# Antibody replacements at the surface of an ArsR-type domain

The starting design is an antibody Fv, a pair of heavy-chain and light-chain variable domains, and the prediction cannot settle on how it sits against its target. That target is an HTH arsR-type domain-containing protein from Streptosporangiaceae. All structures and binding effects here are a prediction model's presumably sensible guesses, and none is measured.

Target sequence: MQMGSDIELTDAARGLLKALASDTRQQILMLFAGGIELTVGQVAERMDLAQSATSTHLATLRDGGVLASRREWKTVYYRADPARIGQALADLQAGLQACCPPAGCSPGACG

Starting design: VH: QITLKESGPTLVKPTQTLTLTCTVSGFSVTDNGVHWIRQPPGKALEWLGVIRIDGLTNYNAAFMSRLTITKDNSKNQVVLTMNNMDPVDTATYYCARLGFYDAYIAYWGQGTLVTVSS VL: DIQMTQSPSSLSASVGDRVTITCKASQDIIDDVAWYQQKPGKAPKLLIYDASTRATGVPDRFSGSGYGTDFTFTISSLQPEDIATYFCQQQNGVRTTFGQGTKLEIK

Predicted complex (target, then binder):
């Protein structure tokens, strides 16, 4: 919830929107269902995409807080970050309700 | 060694459903996605869609309401189905797959011309 | 979808000439561009991928360059067998797209 003079989306909400503003990145995210970890090569193979494009999409998803990564020796593994995704969705909902509430509703009062 | 070959009818009447089969050899449809591309006579290539190794599909938005791509892993075949054909759908239809390292379409079938006329 | 705008639509040149064809992408696609040659009645043949890498068996006179949105395909010394239509293609997204094509004629 923002307090004060302006209604702005939080950095988390904006990051989520930027990360998922691509049909390709939306489909990539779904590969991580069930909490699995995947490398760039594994994502590229499953998506039938170039490895360079895949690496950039994964980095964009990580920078937007949708994926997290960890390194094991020389290999980077990505996984979904449901806690950060959940926070960003809550922030987005709160921001939009503050901006543009449904008729007859107060910000935060509509479900 | 790697080959793809399209087969099916060459003449279809308007409103009918086109079914084309891509038979591949030298690789398995469980290891590579298979793309469908068409080319109307004298015009540009139009990508129709892909079926991925996991069986999920991506379609060109302009065709997705009437386009289905399926596969049979045991027969090493991919099937294109396009409903409600119209004379503007007259084209050479290709199935294709990506190369090993280049991630671009390196292997094309010879194509089959499908004419849609009354 | 990512649009690929190719120019010119047709081109006439003499044997030995340097030929240049361009494609512009509607958004940044890094180097995820391929170039294809298509002779009449035949399937396209991949010449260049990743903007600048020649596919196996492709003669040195074919080259490509570019990054981001602006891409160039060059034939350094046109040969008679190069009569064809040339297409660019992007594979940055799951829905690939092709340029409109450039028909190349000699003389």
């Amino acid at each position: 919830m923002q307090m004060g003079s302006d209604i702005e989306l939080t950095d988390a909400a904006r990051g989520l929107l930027k990360a998922l503003a691509s049909d390709t990145r939306q489909q990539i995210l779904m590969l991580f269902a069930g909490g699995i970890e995947l490398t760039v090569g594994q994502v590229a193979e499953r998506m039938d995409l170039a490895q360079s494009a895949t690496s950039t999409h994964l980095a964009t998803l990580r920078d937007g807080g949708v994926l997290a990564s960890r390194r094991e020796w020389k290999t980077v593994y990505y996984r979904a970050d449901p806690a950060r995704i959940g926070q960003a969705l809550a922030d987005l909902q709160a921001g939009l309700q503050a901006c543009c509430p449904p008729a007859g509703c107060s910000p935060g009062a509509c479900g | 060694q790697i080959t793809l070959k399209e087969s099916g009818p060459t003449l279809v009447k308007p409103t009918q459903t086109l079914t084309l089969t891509c038979t591949v050899s030298g690789f398995s449809v469980t290891d590579n996605g298979v793309h469908w591309i068409r080319q109307p006579p004298g015009k540009a290539l139009e990508w129709l869609g892909v079926i991925r190794i996991d069986g999920l599909t991506n379609y060109n938005a302009a065709f997705m309401s009437r386009l289905t791509i399926t596969k049979d892993n045991s027969k090493n075949q991919v099937v294109l189905t396009m409903n409600n054909m119209d004379p503007v759908d007259t084209a050479t239809y290709y199935c294709a797959r990506l190369g090993f390292y280049d991630a671009y379409i390196a292997y094309w079938g010879q194509g089959t011309l499908v004419t849609v006329s009354s | 979808d990512i649009q690929m705008t190719q120019s010119p639509s047709s081109l006439s040149a003499s044997v030995g000439d340097r030929v240049t064809i361009t494609c512009k992408a509607s958004q940044d696609i890094i180097d995820d561009v391929a170039w294809y040659q298509q002779k009449p009645g035949k399937a396209p043949k991949l010449l260049i991928y990743d903007a600048s890498t020649r596919a196996t068996g492709v003669p040195d006179r074919f080259s490509g360059s570019g990054y981001g949105t602006d891409f160039t395909f060059t034939i350094s010394s046109l040969q008679p067998e190069d009569i064809a239509t040339y297409f660019c293609q992007q594979q940055n997204g799951v829905r690939t797209t092709f340029g409109q094509g450039t028909k190349l004629e000699i003389k």

Numbering runs sequentially along each chain, without an antibody numbering scheme. Each mutant is compared with the baseline, the best design so far.

## The first heavy-chain loop

What does heavy-chain N32R do in CDR-H1?

Prediction: Computed binding goes up, and this mutant becomes the baseline. The longer, positively charged arginine makes no consistent contact with the target, so contacts do not explain the gain.

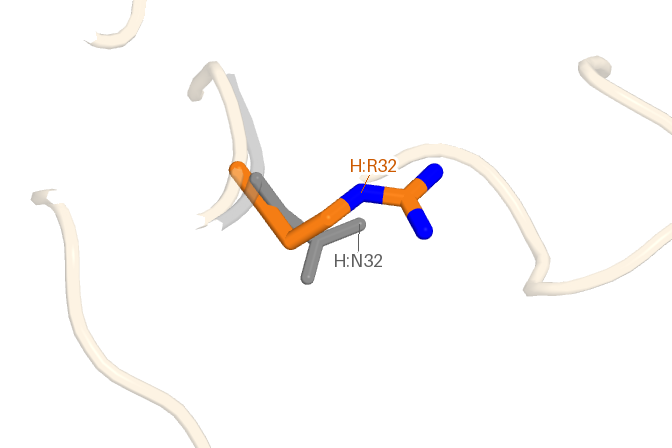
Heavy-chain N32R, with the old side chain gray and the new one orange; target residues, blue in close-ups, are too distant to appear here. Throughout, dashed lines are the polar contacts of just the one model drawn; the text goes by what most predictions agree on, which may be fewer bonds.

## The light-chain loops

How does light-chain Q91I fare in CDR-L3?

Prediction: It is predicted to weaken binding, so Q91 stays. Glutamine hydrogen-bonds to the backbone of target D48, whereas the mutant cannot be placed reliably. Isoleucine's nonpolar side chain cannot form that bond, which may contribute.

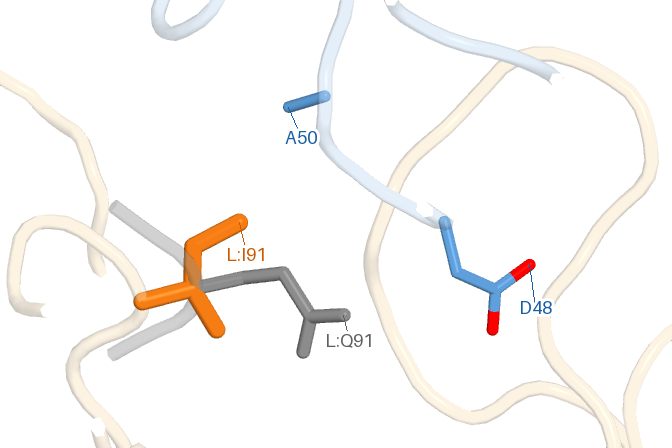
Light-chain Q91I, overlaid on the baseline pose beside target D48 and A50.

What about tryptophan there, light-chain Q91W?

Prediction: Computed binding falls sharply, and the replacement is dropped. The pose is again uncertain. The bulky ring probably fits poorly where the slimmer glutamine reaches target D48.

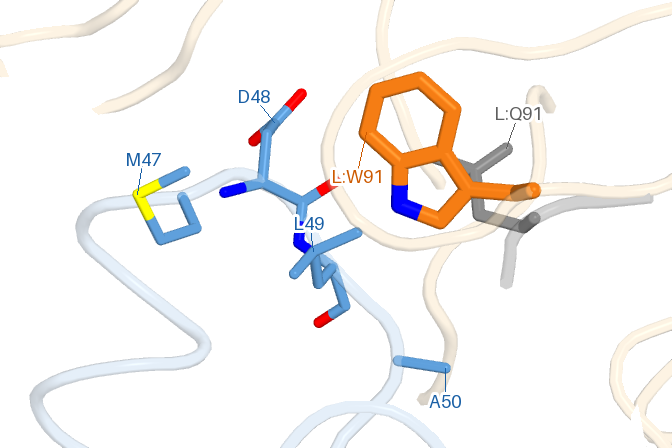
Light-chain Q91W, overlaid on the baseline pose with target M47, D48, L49 and A50.

What follows from light-chain G93D, further along CDR-L3?

Prediction: The replacement is predicted to stabilize the complex and is kept. Glycine only grazes target T24 and L49, while aspartate hydrogen-bonds to T24. That bond plausibly outweighs the accompanying loss of packing between light-chain V94 and target Q27.

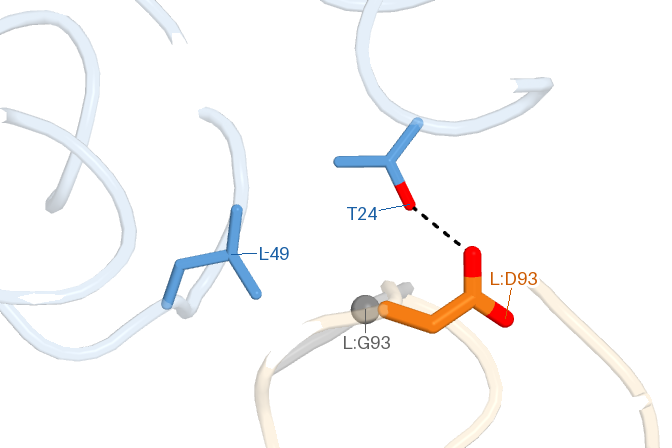
Light-chain G93D with target T24 and L49.

Next door, how does light-chain N92L compare?

Prediction: It is predicted to strengthen binding and joins the baseline. Leucine keeps asparagine's backbone hydrogen bond to target H57 and also rests against A53, T56 and H57. Covering this helical surface with a nonpolar side chain likely accounts for the gain.

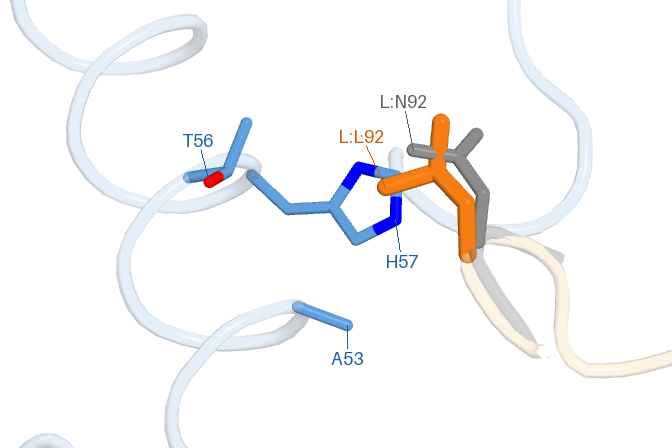
Light-chain N92L with target A53, T56 and H57.

What is the effect of light-chain D32E in CDR-L1?

Prediction: Computed binding is about level, and the baseline keeps D32. Both acids hydrogen-bond to target S52 and lie against A53. The longer glutamate adds packing with S52 and a bond to the A53 backbone, without a clear benefit.

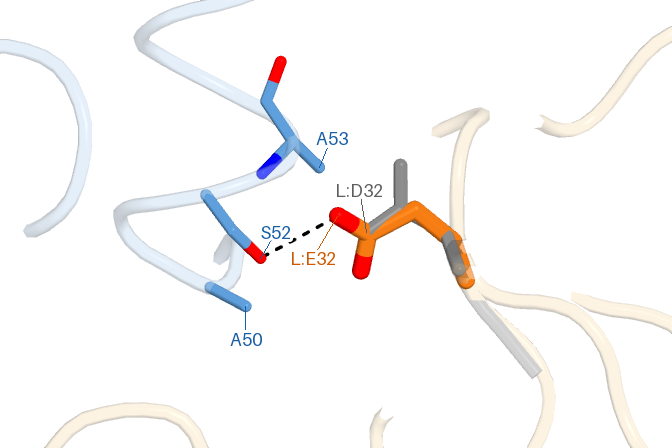
Light-chain D32E with target A50, S52 and A53.

Back in CDR-L3, what does light-chain Q91K do?

Prediction: It is predicted to destabilize the complex and is set aside. In this baseline, glutamine only brushes target D48, L49 and A53; lysine similarly skims L49, A50, S52 and A53. These faint contacts explain little, though glutamine outperforms nonpolar, aromatic and positive alternatives alike.

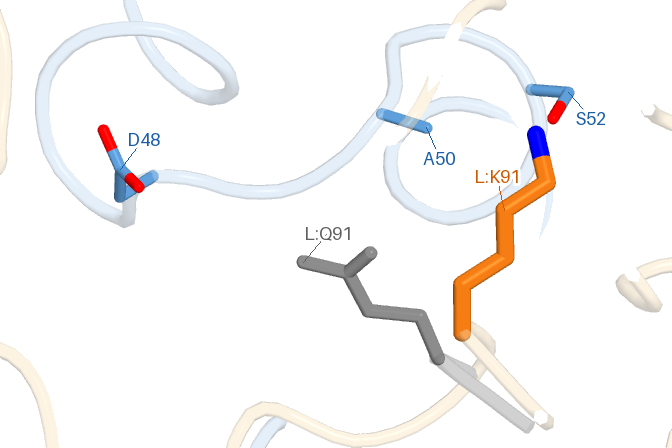
Light-chain Q91K with target D48, A50 and S52.

## The second heavy-chain loop

How does the complex respond to heavy-chain R52Q in CDR-H2?

Prediction: Computed binding goes down steeply, so R52 remains. Arginine hydrogen-bonds to target Q27 and the R46 backbone while leaning on M47. The mutant has no dependable pose, perhaps because the shorter, neutral glutamine cannot span these partners.

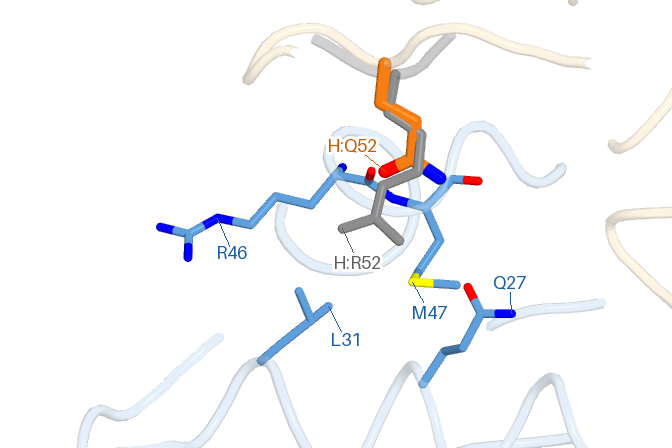
Heavy-chain R52Q, overlaid on the baseline pose with target Q27, L31, R46 and M47.

What happens with heavy-chain N58F in the same loop?

Prediction: It is predicted to weaken binding greatly and is not kept. Asparagine hydrogen-bonds to target Q27, and with phenylalanine the antibody's placement becomes uncertain. The ring's lack of a polar group to partner Q27 is a likely cause.

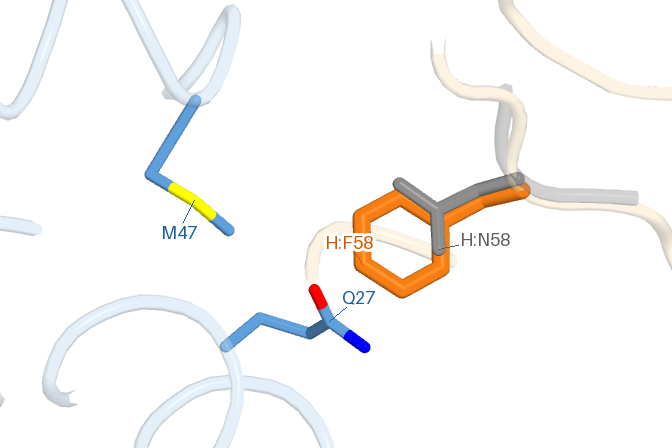
Heavy-chain N58F with target Q27 and M47.

And with the smallest residue there, heavy-chain N58G?

Prediction: This mutant is predicted to destabilize the complex severely, leaving the baseline unchanged. Glycine has no side chain to reach target Q27, and no clear pose emerges. Losses with both large and tiny residues suggest that asparagine's polar amide is what matters.

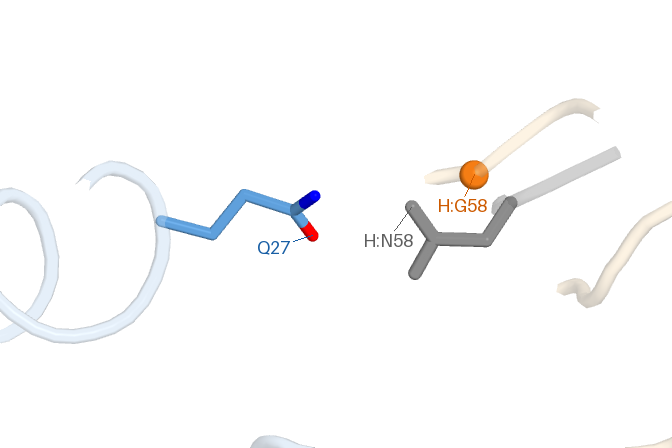
Heavy-chain N58G with target Q27.

## The loops around target residues 50 to 57

What does light-chain L92I change in CDR-L3?

Prediction: Computed binding hardly moves, and L92 stays. Isoleucine retains the backbone hydrogen bond to target H57 but lacks leucine's packing against A53, T56 and H57. That particular packing therefore seems dispensable, and nonpolar character may better explain leucine's advantage over asparagine.

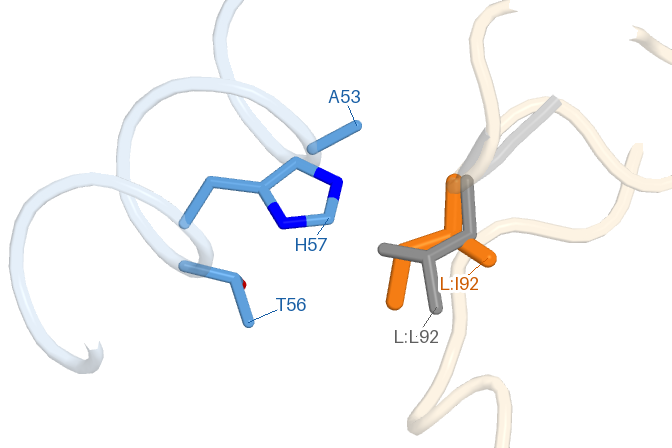
Light-chain L92I with target A53, T56 and H57.

What comes of pairing heavy-chain A103E in CDR-H3 with light-chain D32E in CDR-L1?

Prediction: Together they are predicted to strengthen binding, and both enter the baseline. Heavy-chain A103 has no lasting target contact, and E103 just grazes target A50. Light-chain E32 keeps aspartate's contacts, again adding packing with target S52 and a bond to the A53 backbone. Nearby, heavy-chain Y101 gains a backbone-to-backbone hydrogen bond with target Q51, and heavy-chain D102 settles against target S52.

Since D32E alone makes little difference, A103E appears to contribute, possibly by repositioning CDR-H3. Whether it would help without D32E is untested.

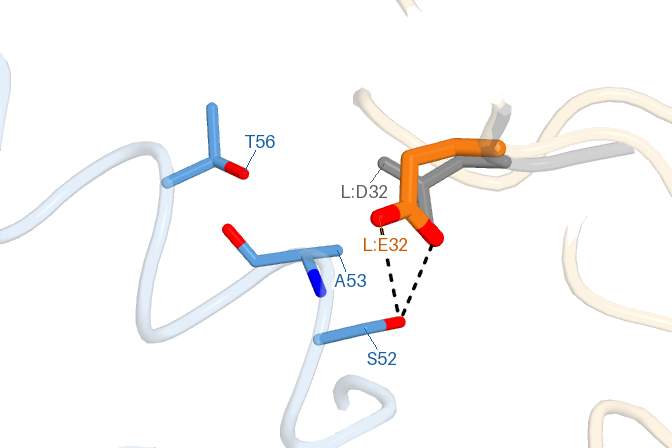
Light-chain D32E with target S52, A53 and T56.

## The first and second heavy-chain loops

How does heavy-chain G33Y fare in CDR-H1?

Prediction: Computed binding drops far below the baseline, which keeps G33. Glycine hydrogen-bonds through its backbone to target D48, while the mutant has no well-defined placement. Tyrosine probably crowds this close approach.

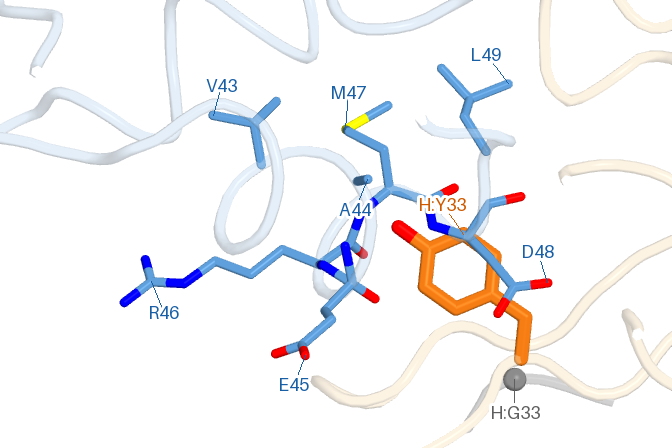
Heavy-chain G33Y, overlaid on the baseline pose with target residues V43 through L49.

What about a smaller, acidic replacement, heavy-chain G33D?

Prediction: It too is predicted to weaken binding greatly and is discarded. The pose is unresolved, and aspartate may repel target D48. Since neutral tyrosine also fares badly, lack of room is the simpler shared explanation.

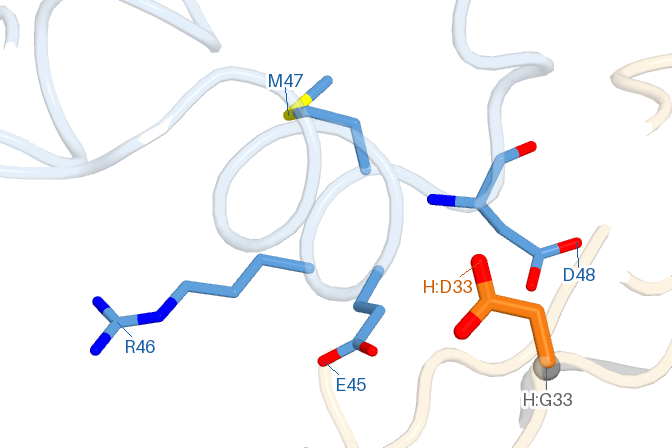
Heavy-chain G33D, overlaid on the baseline pose with target E45, R46, M47 and D48.

In CDR-H2, what does heavy-chain I53N do?

Prediction: The replacement is predicted to destabilize the complex markedly, so I53 is retained. Isoleucine nestles against target E45 and R46, whereas the mutant cannot be positioned with confidence. Those charged residues have nonpolar stretches, which presumably suit isoleucine better than asparagine.

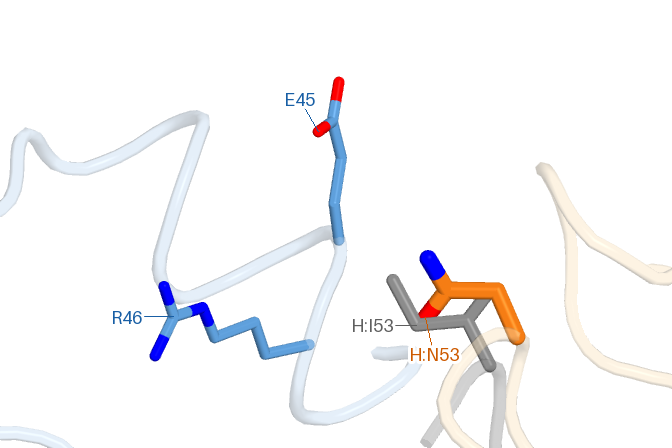
Heavy-chain I53N, overlaid on the baseline pose with target E45 and R46.

How does heavy-chain N58F behave on the updated baseline?

Prediction: Computed binding again goes down sharply, and N58 stays. This time phenylalanine packs against target Q27 and M47 in place of asparagine's hydrogen bond to Q27, and light-chain L92 gains contact with target T56. However, heavy-chain R52 loses its bond to the target R46 backbone, and heavy-chain Y101 its backbone bond with target Q51. The added packing apparently cannot make up for the lost hydrogen bonds.

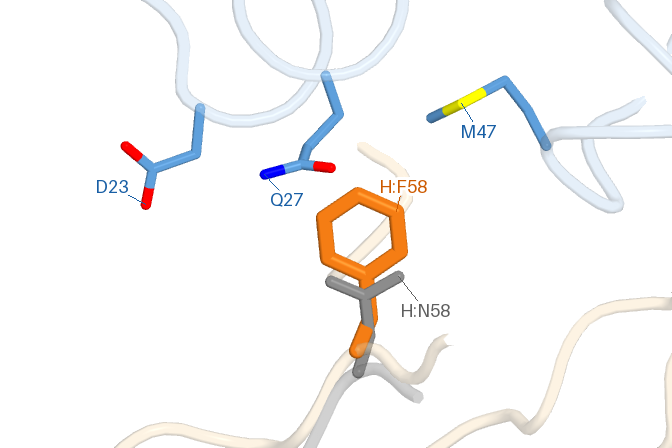
Heavy-chain N58F with target D23, Q27 and M47.

## The whole interface

The best design carries heavy-chain N32R and A103E with light-chain D32E, N92L and G93D. Its computed binding is far above that of the starting design, and its interface is confidently predicted.

Final design: VH: QITLKESGPTLVKPTQTLTLTCTVSGFSVTDRGVHWIRQPPGKALEWLGVIRIDGLTNYNAAFMSRLTITKDNSKNQVVLTMNNMDPVDTATYYCARLGFYDEYIAYWGQGTLVTVSS VL: DIQMTQSPSSLSASVGDRVTITCKASQDIIDEVAWYQQKPGKAPKLLIYDASTRATGVPDRFSGSGYGTDFTFTISSLQPEDIATYFCQQQLDVRTTFGQGTKLEIK

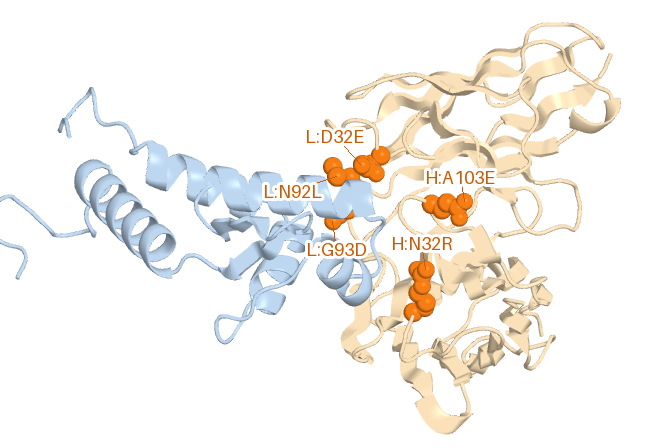
The final complex, with the target pale blue, the antibody pale orange and side chains that differ from the start as orange spheres.

What does this target want from a binder?

The predictions favor a close fit around target D48, which meets the heavy-chain G33 backbone, hydrogen-bonds with heavy-chain H35 and lies against heavy-chain V50 and L98. Alongside, target Q27 and E45 to M47 suit a heavy-chain trio: long, hydrogen-bonding R52, nonpolar I53 and the amide of N58.

On the light chain, they favor glutamine at 91, leucine or isoleucine at 92 near target H57, and aspartate at 93 for target T24. Light-chain V94 also contacts T24, and light-chain R95 forms a salt bridge with target D23. Acidic partners surround target S52: light-chain E32 and D50, and heavy-chain D102. Heavy-chain R32 is favored despite having no steady contact, as is heavy-chain E103 when paired with light-chain E32.

The predictions argue against adding a side chain at heavy-chain 33, shortening heavy-chain R52, making heavy-chain I53 polar, replacing light-chain Q91, or giving up the heavy-chain N58 hydrogen bond, even for extra packing.